The target is an ankyrin repeat-containing protein from Moumouvirus.

Target sequence: MINEYEFKKYLVDAIRIDNINSAIELIKKHKYYNVALDTSIKENYIMLVKYLIINKYCSIDDAIIISLENLQMEIFSYLKKFVTDLKPLLNVVILNNNADSIIQIMEKIQDPYNFFY

Starting nanobody, numbered sequentially along its chain: QVQLVESGGGVVQPGRSLRLSCAASGSIDSIVTTGWYRQAPGKQRELVASISSIIGSTNYADSVKGRFTISRDNSKNTMYLQMNSLKPEDTAVYYCYAKVAVATGLGGLDYADYWGQGTQVTVSS

Folding the sequences together gives this model.
């Protein structure tokens, strides 16, 4: 049995070579779902995020917050299909992040294709 | 919402092959599992083959193992059932099926089943 730190390391290795089967086998074996969700979002690996969400292993709300905090707008766009009201989640993001981060997040929500600064 | 459209059914002699197609449209990013069921006259609808959306794990009814192959082409959002060595016992209406993750009215996930209209496969001499 490996710890969460070792699991994350092996999971990142599988993600970076685009080996979704190995990533999923690691998740099935060790069941560190929240670590897998956070890692998948930070690595922008949408297929593994989809796997975790559609099989109900992870909270949609948590996934949306992590996606916004990491500016993963493709993942956010997928996840928001499952939520009827984003306001409570946006409030969590606002409460937990500094003003500069909130400005970046809100700009990306309104114009995900805009490149400035 | 997911829409499923089958094609490829027909009448064939025993020992021959058919390939069924199922084109999916709509909210297809939310599909968990897709597959084929069949219903022969006077019998209950039964699973023939399924394939999971992400990992591609397949499952087959014992009666079709080694003869039928499920596959998909993600670029066309189309699933296929290759049916080889057909027997009269395979005669049925074949239905394309999808299990789809849907938002609940309470901010969570549930599953819904979607079905095609069915395509007739008849194996007779």
């Amino acid at each position: 049995m490996i710890n969460e730190y070792e699991f994350k390391k092996y999971l990142v290795d599988a993600i970076r070579i685009d080996n979704i089967n190995s990533a999923i086998e690691l998740i099935k074996k060790h069941k560190y779902y929240n670590v897998a969700l956070d890692t998948s979002i930070k690595e922008n690996y949408i297929m593994l995020v989809k796997y975790l969400i559609i099989n109900k292993y992870c909270s949609i709300d948590d996934a949306i917050i992590i996606s916004l905090e990491n500016l993963q707008m493709e993942i956010f766009s997928y996840l928001k299909k499952f939520v009827t009201d984003l306001k409570p989640l946006l409030n969590v993001v606002i409460l937990n992040n500094n003003a500069d981060s909130i400005i970046q997040i809100m700009e990306k929500i309104q114009d995900p294709y805009n490149f400035f600064y | 919402q997911v829409q499923l459209v089958e094609s490829g059914g027909g009448v064939v002699q025993p020992g021959r092959s058919l390939r069924l197609s199922c084109a999916a449209s709509g909210s297809i990013d939310s599909i968990v599992t897709t597959g084929w069921y069949r219903q022969a006259p006077g019998k209950q609808r039964e699973l023939v083959a399924s394939i999971s959306s992400i990992i591609g794990s397949t499952n087959y009814a014992d009666s079709v193992k080694g003869r039928f192959t499920i596959s998909r082409d993600n670029s066309k959002n189309t699933m296929y059932l290759q049916m080889n060595s057909l027997k009269p016992e395979d005669t049925a209406v074949y239905y394309c099926y999808a299990k789809v993750a849907v938002a609940t009215g309470l901010g969570g996930l549930d599953y819904a089943d979607y079905w095609g209209q069915g395509t007739q496969v008849t194996v007779s001499s």

Every structure and outcome here comes from a model's prediction rather than from an experiment.

Problem 1. Is predicted binding to the target lower or higher after the binder's CDR1 mutations D29S+S30Q?

Solution. Lower, so the starting design remains the incumbent, the best so far. Binder D29 lies against target Y78 and forms a salt bridge with K81, while binder S30 meets target F82. The variant cannot be placed reliably. Losing the charge or crowding position 30 could be responsible.

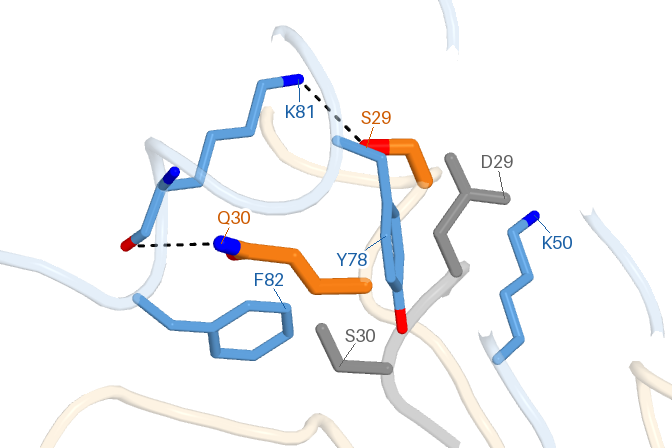
D29S+S30Q, with old side chains in gray, new ones in orange, and target K50, Y78, K81 and F82 in blue. Each close-up shows one of several predicted models, with close polar atoms joined by dashes; the text follows the consensus of the predictions, so the two can differ.

Problem 2. How would modelled binding shift if the binder took on I28T in CDR1?

Solution. It would probably strengthen, and I28T is carried forward. Neither isoleucine nor the smaller, more polar threonine keeps a consistent contact with the target, so the contacts do not explain the gain.

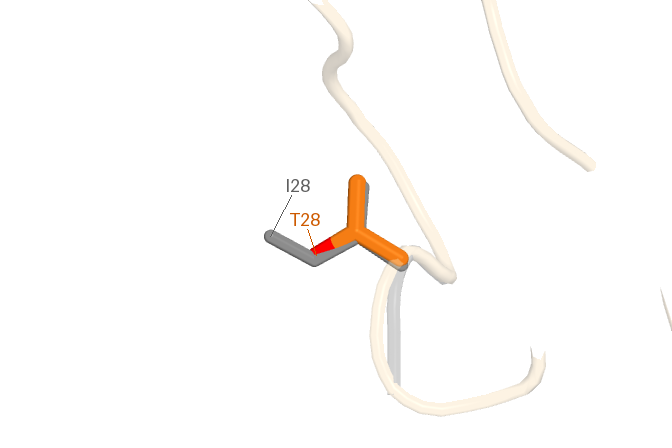
I28T, with no target residue near enough to draw.

Problem 3. Which direction does predicted binding move with I31L+L109V, in CDR1 and CDR3?

Solution. It stays about flat, and the incumbent stands. Either residue at binder position 31 only grazes target I54. Binder V109 keeps leucine's contacts with target K56, I60 and F82 but loses I53 and a backbone hydrogen bond to K56. Binder I54 also leaves target I20.

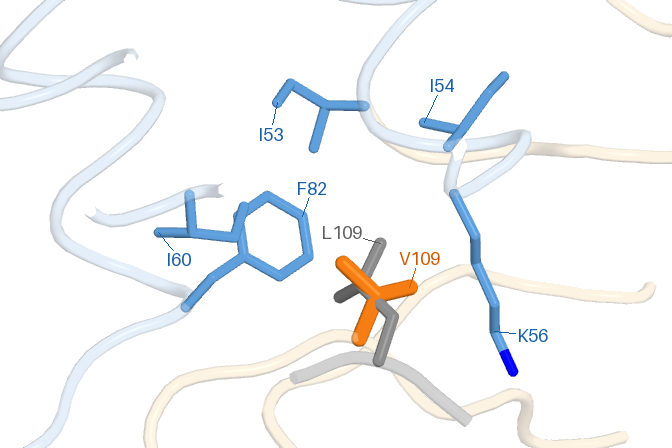
L109V beside target I53, K56, I60 and F82.

Problem 4. Is the CDR1 variant V32I predicted to hold the target more tightly?

Solution. Seemingly not; its grip loosens, so V32 stays. The valine rests against target I54, whereas the isoleucine variant has no dependable placement. There may be too little room for even one more carbon.

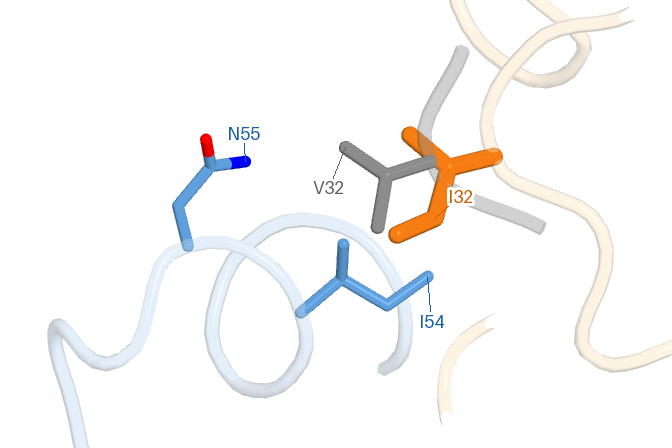
V32I beside target I54 and N55.

Problem 5. Tighter or looser predicted binding after A103H in CDR3?

Solution. Much looser, so A103 stays. Its methyl group sits against target F82, and with histidine the binding arrangement becomes uncertain. A larger, polar ring probably fits poorly against this hydrophobic surface.

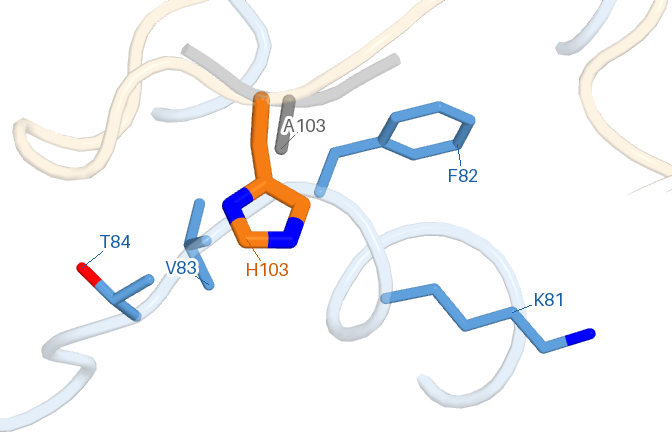
A103H beside target K81, F82, V83 and T84.

Problem 6. Is the CDR3 variant A101W expected to bind more tightly than the incumbent?

Solution. No, far less tightly, and it is dropped. Binder A101 nestles against target I54, while the tryptophan variant finds no convincing position. Both side chains are hydrophobic, which points to bulk as the likely difficulty.

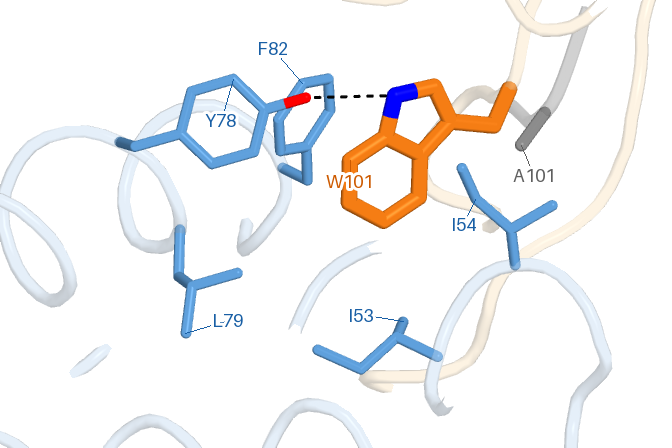
A101W among target I53, I54, Y78 and F82.

Problem 7. Is computed binding lower or higher after L106P+G107S in CDR3?

Solution. Higher, and both mutations join the incumbent. Binder L106 has no lasting contact, and G107 only brushes target I60. In the variant, P106 hydrogen-bonds through its backbone to target T84, while S107 hydrogen-bonds to target D61 and lies against V83. Target F82 also gains a contact with binder A101 and a backbone-to-backbone hydrogen bond with binder G108. Proline may stiffen the loop while serine supplies a hydroxyl, but their contributions cannot be separated.

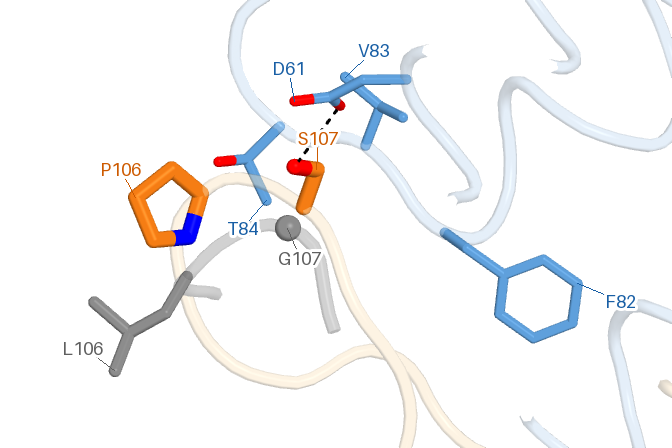
L106P+G107S beside target D61, F82, V83 and T84.

Problem 8. How would predicted binding shift if the binder took on S30K in CDR1?

Solution. It would likely weaken sharply, so the incumbent stands. Binder S30 skims target Y78, K81 and F82, and the lysine variant cannot be positioned with confidence. A long, positive side chain may both crowd this spot and repel target K81.

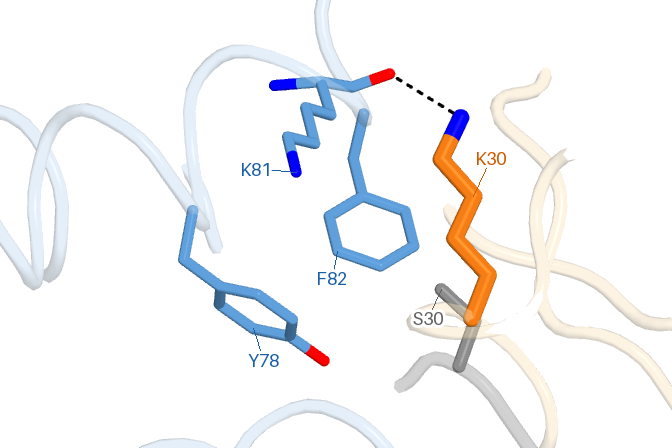
S30K beside target Y78, K81 and F82.

Problem 9. Which direction does modelled binding move with S107N in CDR3?

Solution. Downward, so S107 stays. Like serine, the larger asparagine hydrogen-bonds to target D61 and touches V83. The contacts leave the decline unexplained.

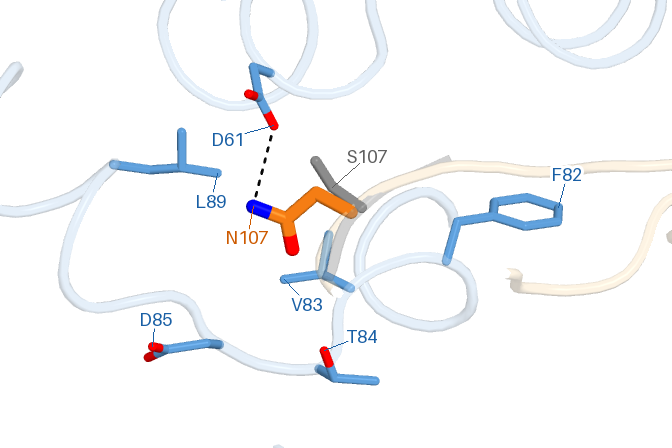
S107N near target D61, V83, T84 and D85.

Problem 10. Is the CDR3 variant D110A+Y111H predicted to hold the target more tightly?

Solution. Seemingly not; its grip loosens greatly, and it is set aside. In the incumbent, D110 forms a salt bridge with target K56, while Y111 leans on that lysine and hydrogen-bonds to the backbone of target I54. The variant's placement is unresolved. Alanine removes the charge and histidine has less reach than tyrosine, so either could contribute.

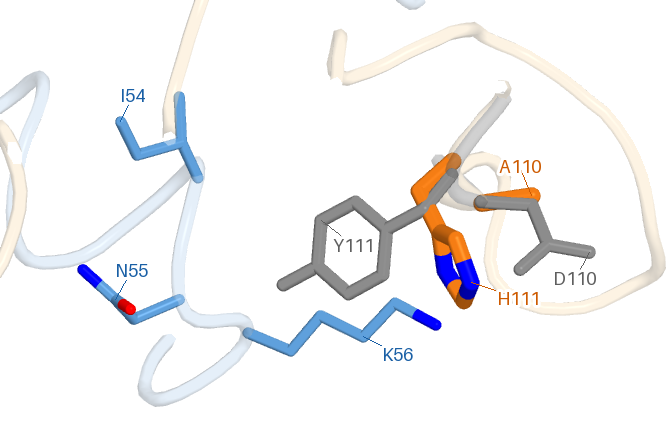
D110A+Y111H laid onto the earlier design's pose, beside target I54, N55 and K56.

Problem 11. Tighter or looser predicted binding after L109V alone in CDR3?

Solution. Tighter, and L109V is adopted. Valine again keeps target K56, I60 and F82 while giving up I53 and the backbone hydrogen bond to K56. Binder D110 also loses its salt bridge, which suggests that the bridge is dispensable. These losses do not account for the gain. The flat result in Problem 3 could reflect either the accompanying I31L or the earlier CDR3 sequence.

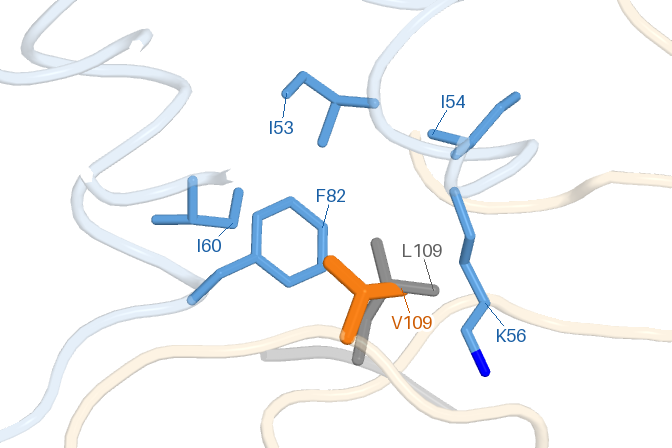
L109V among target I53, I54, K56, I60 and F82.

Problem 12. Is the variant S30T+S52D, in CDR1 and CDR2, expected to bind more tightly than the incumbent?

Solution. Yes, more tightly, and both mutations are kept. In the incumbent, S30 hydrogen-bonds to target K81; T30 instead settles against target F82. Binder position 52 has no persistent contact as either serine or aspartate. Threonine's added methyl plausibly suits the aromatic ring without the length of glutamine or lysine, but S52D may also contribute.

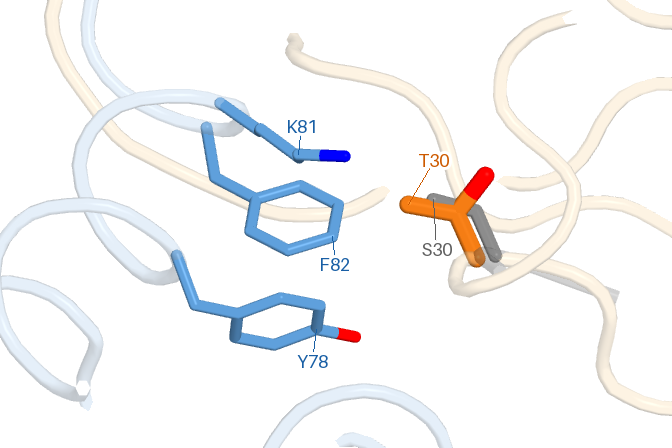
S30T beside target Y78, K81 and F82.

Problem 13. Is predicted binding lower or higher after the binder's I54Y+Y111L, in CDR2 and CDR3?

Solution. Lower, so neither is kept. Binder I54 fits against target M47, K50, Y51 and I54, of which tyrosine retains only K50. Binder L111 merely grazes target I54, losing Y111's hydrogen bond there and its contact with target K56.

Elsewhere, binder I55 moves from target I24 to I20 and N21, binder D29 switches its backbone hydrogen bond from target Y78 to K50, and binder T30 leaves target F82. The binder appears to shift, perhaps because of the bulkier ring at 54, the missing hydroxyl at 111, or both.

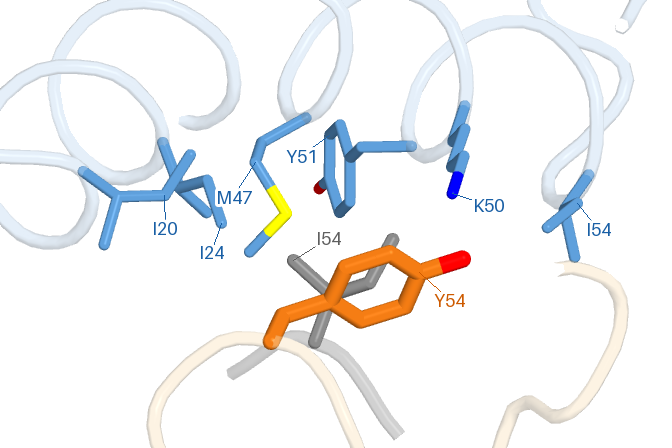
Binder I54Y beside target M47, K50, Y51 and I54.

Problem 14. How would computed binding shift if the binder took on G108Y+V109F in CDR3?

Solution. It would likely weaken greatly, so the incumbent stands. Compared with valine, F109 adds contacts with target I53 and I54 and a backbone hydrogen bond to K56. However, Y108 only brushes target I60 and F82, losing glycine's backbone bond to F82. Binder D29 loses its backbone bond to target Y78, and binder A101 and S107 part from target I54 and V83, respectively. The added bulk may distort the loop, though neither mutation is tested alone.

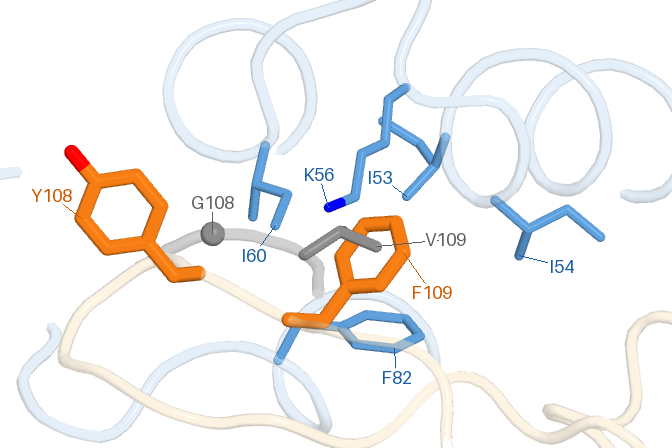
G108Y+V109F beside target I53, I54, K56, I60 and F82.

Problem 15. Which direction does predicted binding move with V109L+Y111D in CDR3?

Solution. Steeply downward, and the variant is discarded. Binder L109 trades target K56 for I53 while keeping I60 and F82. Binder D111 forms a salt bridge with target K56 but loses tyrosine's packing and its hydrogen bond to target I54. The backbone bonds from binder D29 to target Y78 and from binder G108 to target F82 also disappear. Reversing L109V probably explains part of the drop, and the new charge pair seems a poor substitute for tyrosine.

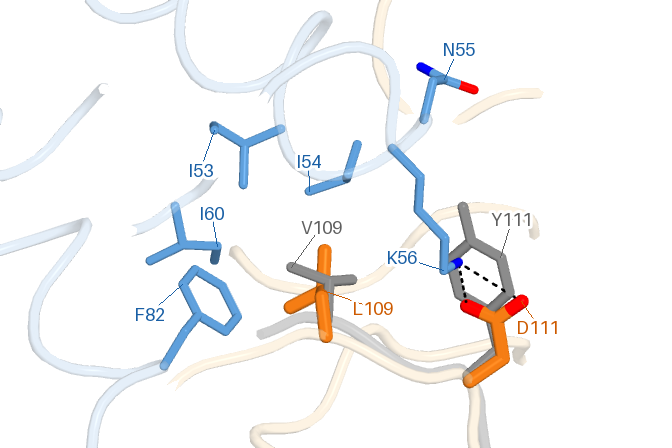
V109L+Y111D beside target I53, I54, K56, I60 and F82.

The best design overall carries I28T+S30T+S52D+L106P+G107S+L109V. It is predicted to bind far better than the starting nanobody, with a confidently modelled interface.

Final sequence: QVQLVESGGGVVQPGRSLRLSCAASGSTDTIVTTGWYRQAPGKQRELVASIDSIIGSTNYADSVKGRFTISRDNSKNTMYLQMNSLKPEDTAVYYCYAKVAVATGPSGVDYADYWGQGTQVTVSS

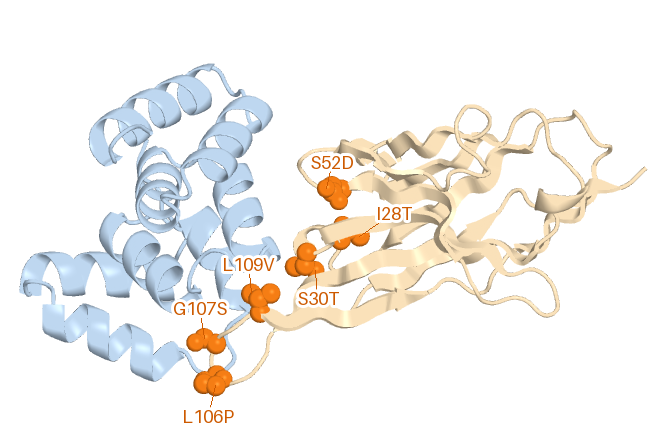
The whole final complex, with the target in pale blue, the binder in pale orange, and side chains that differ from the start as orange spheres.

The predictions favor compact side chains around target I54 and F82: binder T30, V32, A101, A103 and V109. In CDR2, aliphatic binder I54 covers the patch around target M47 and Y51, while binder I55 meets target I24.

Polar contacts surround this core. Acidic binder D29 pairs with target K81, the small hydroxyl side chain of binder S107 meets target D61, and binder Y111 offers both a ring for target K56 and a hydrogen bond to the target backbone. The backbone of binder G105, P106 and G108 bonds along target F82, T84 and D85, which argues for preserving that loop's shape. Binder T28 and D52 belong to the favored design without any clear role in contact.

The predictions disfavor extra bulk at binder positions 32, 101 and 103, lysine at 30, and asparagine at 107. On the less direct evidence of paired mutations, they also discourage replacing binder D29, I54 or Y111, or putting aromatic rings at 108 and 109. An added contact or salt bridge appears to be worth little here if it disturbs the surrounding fit.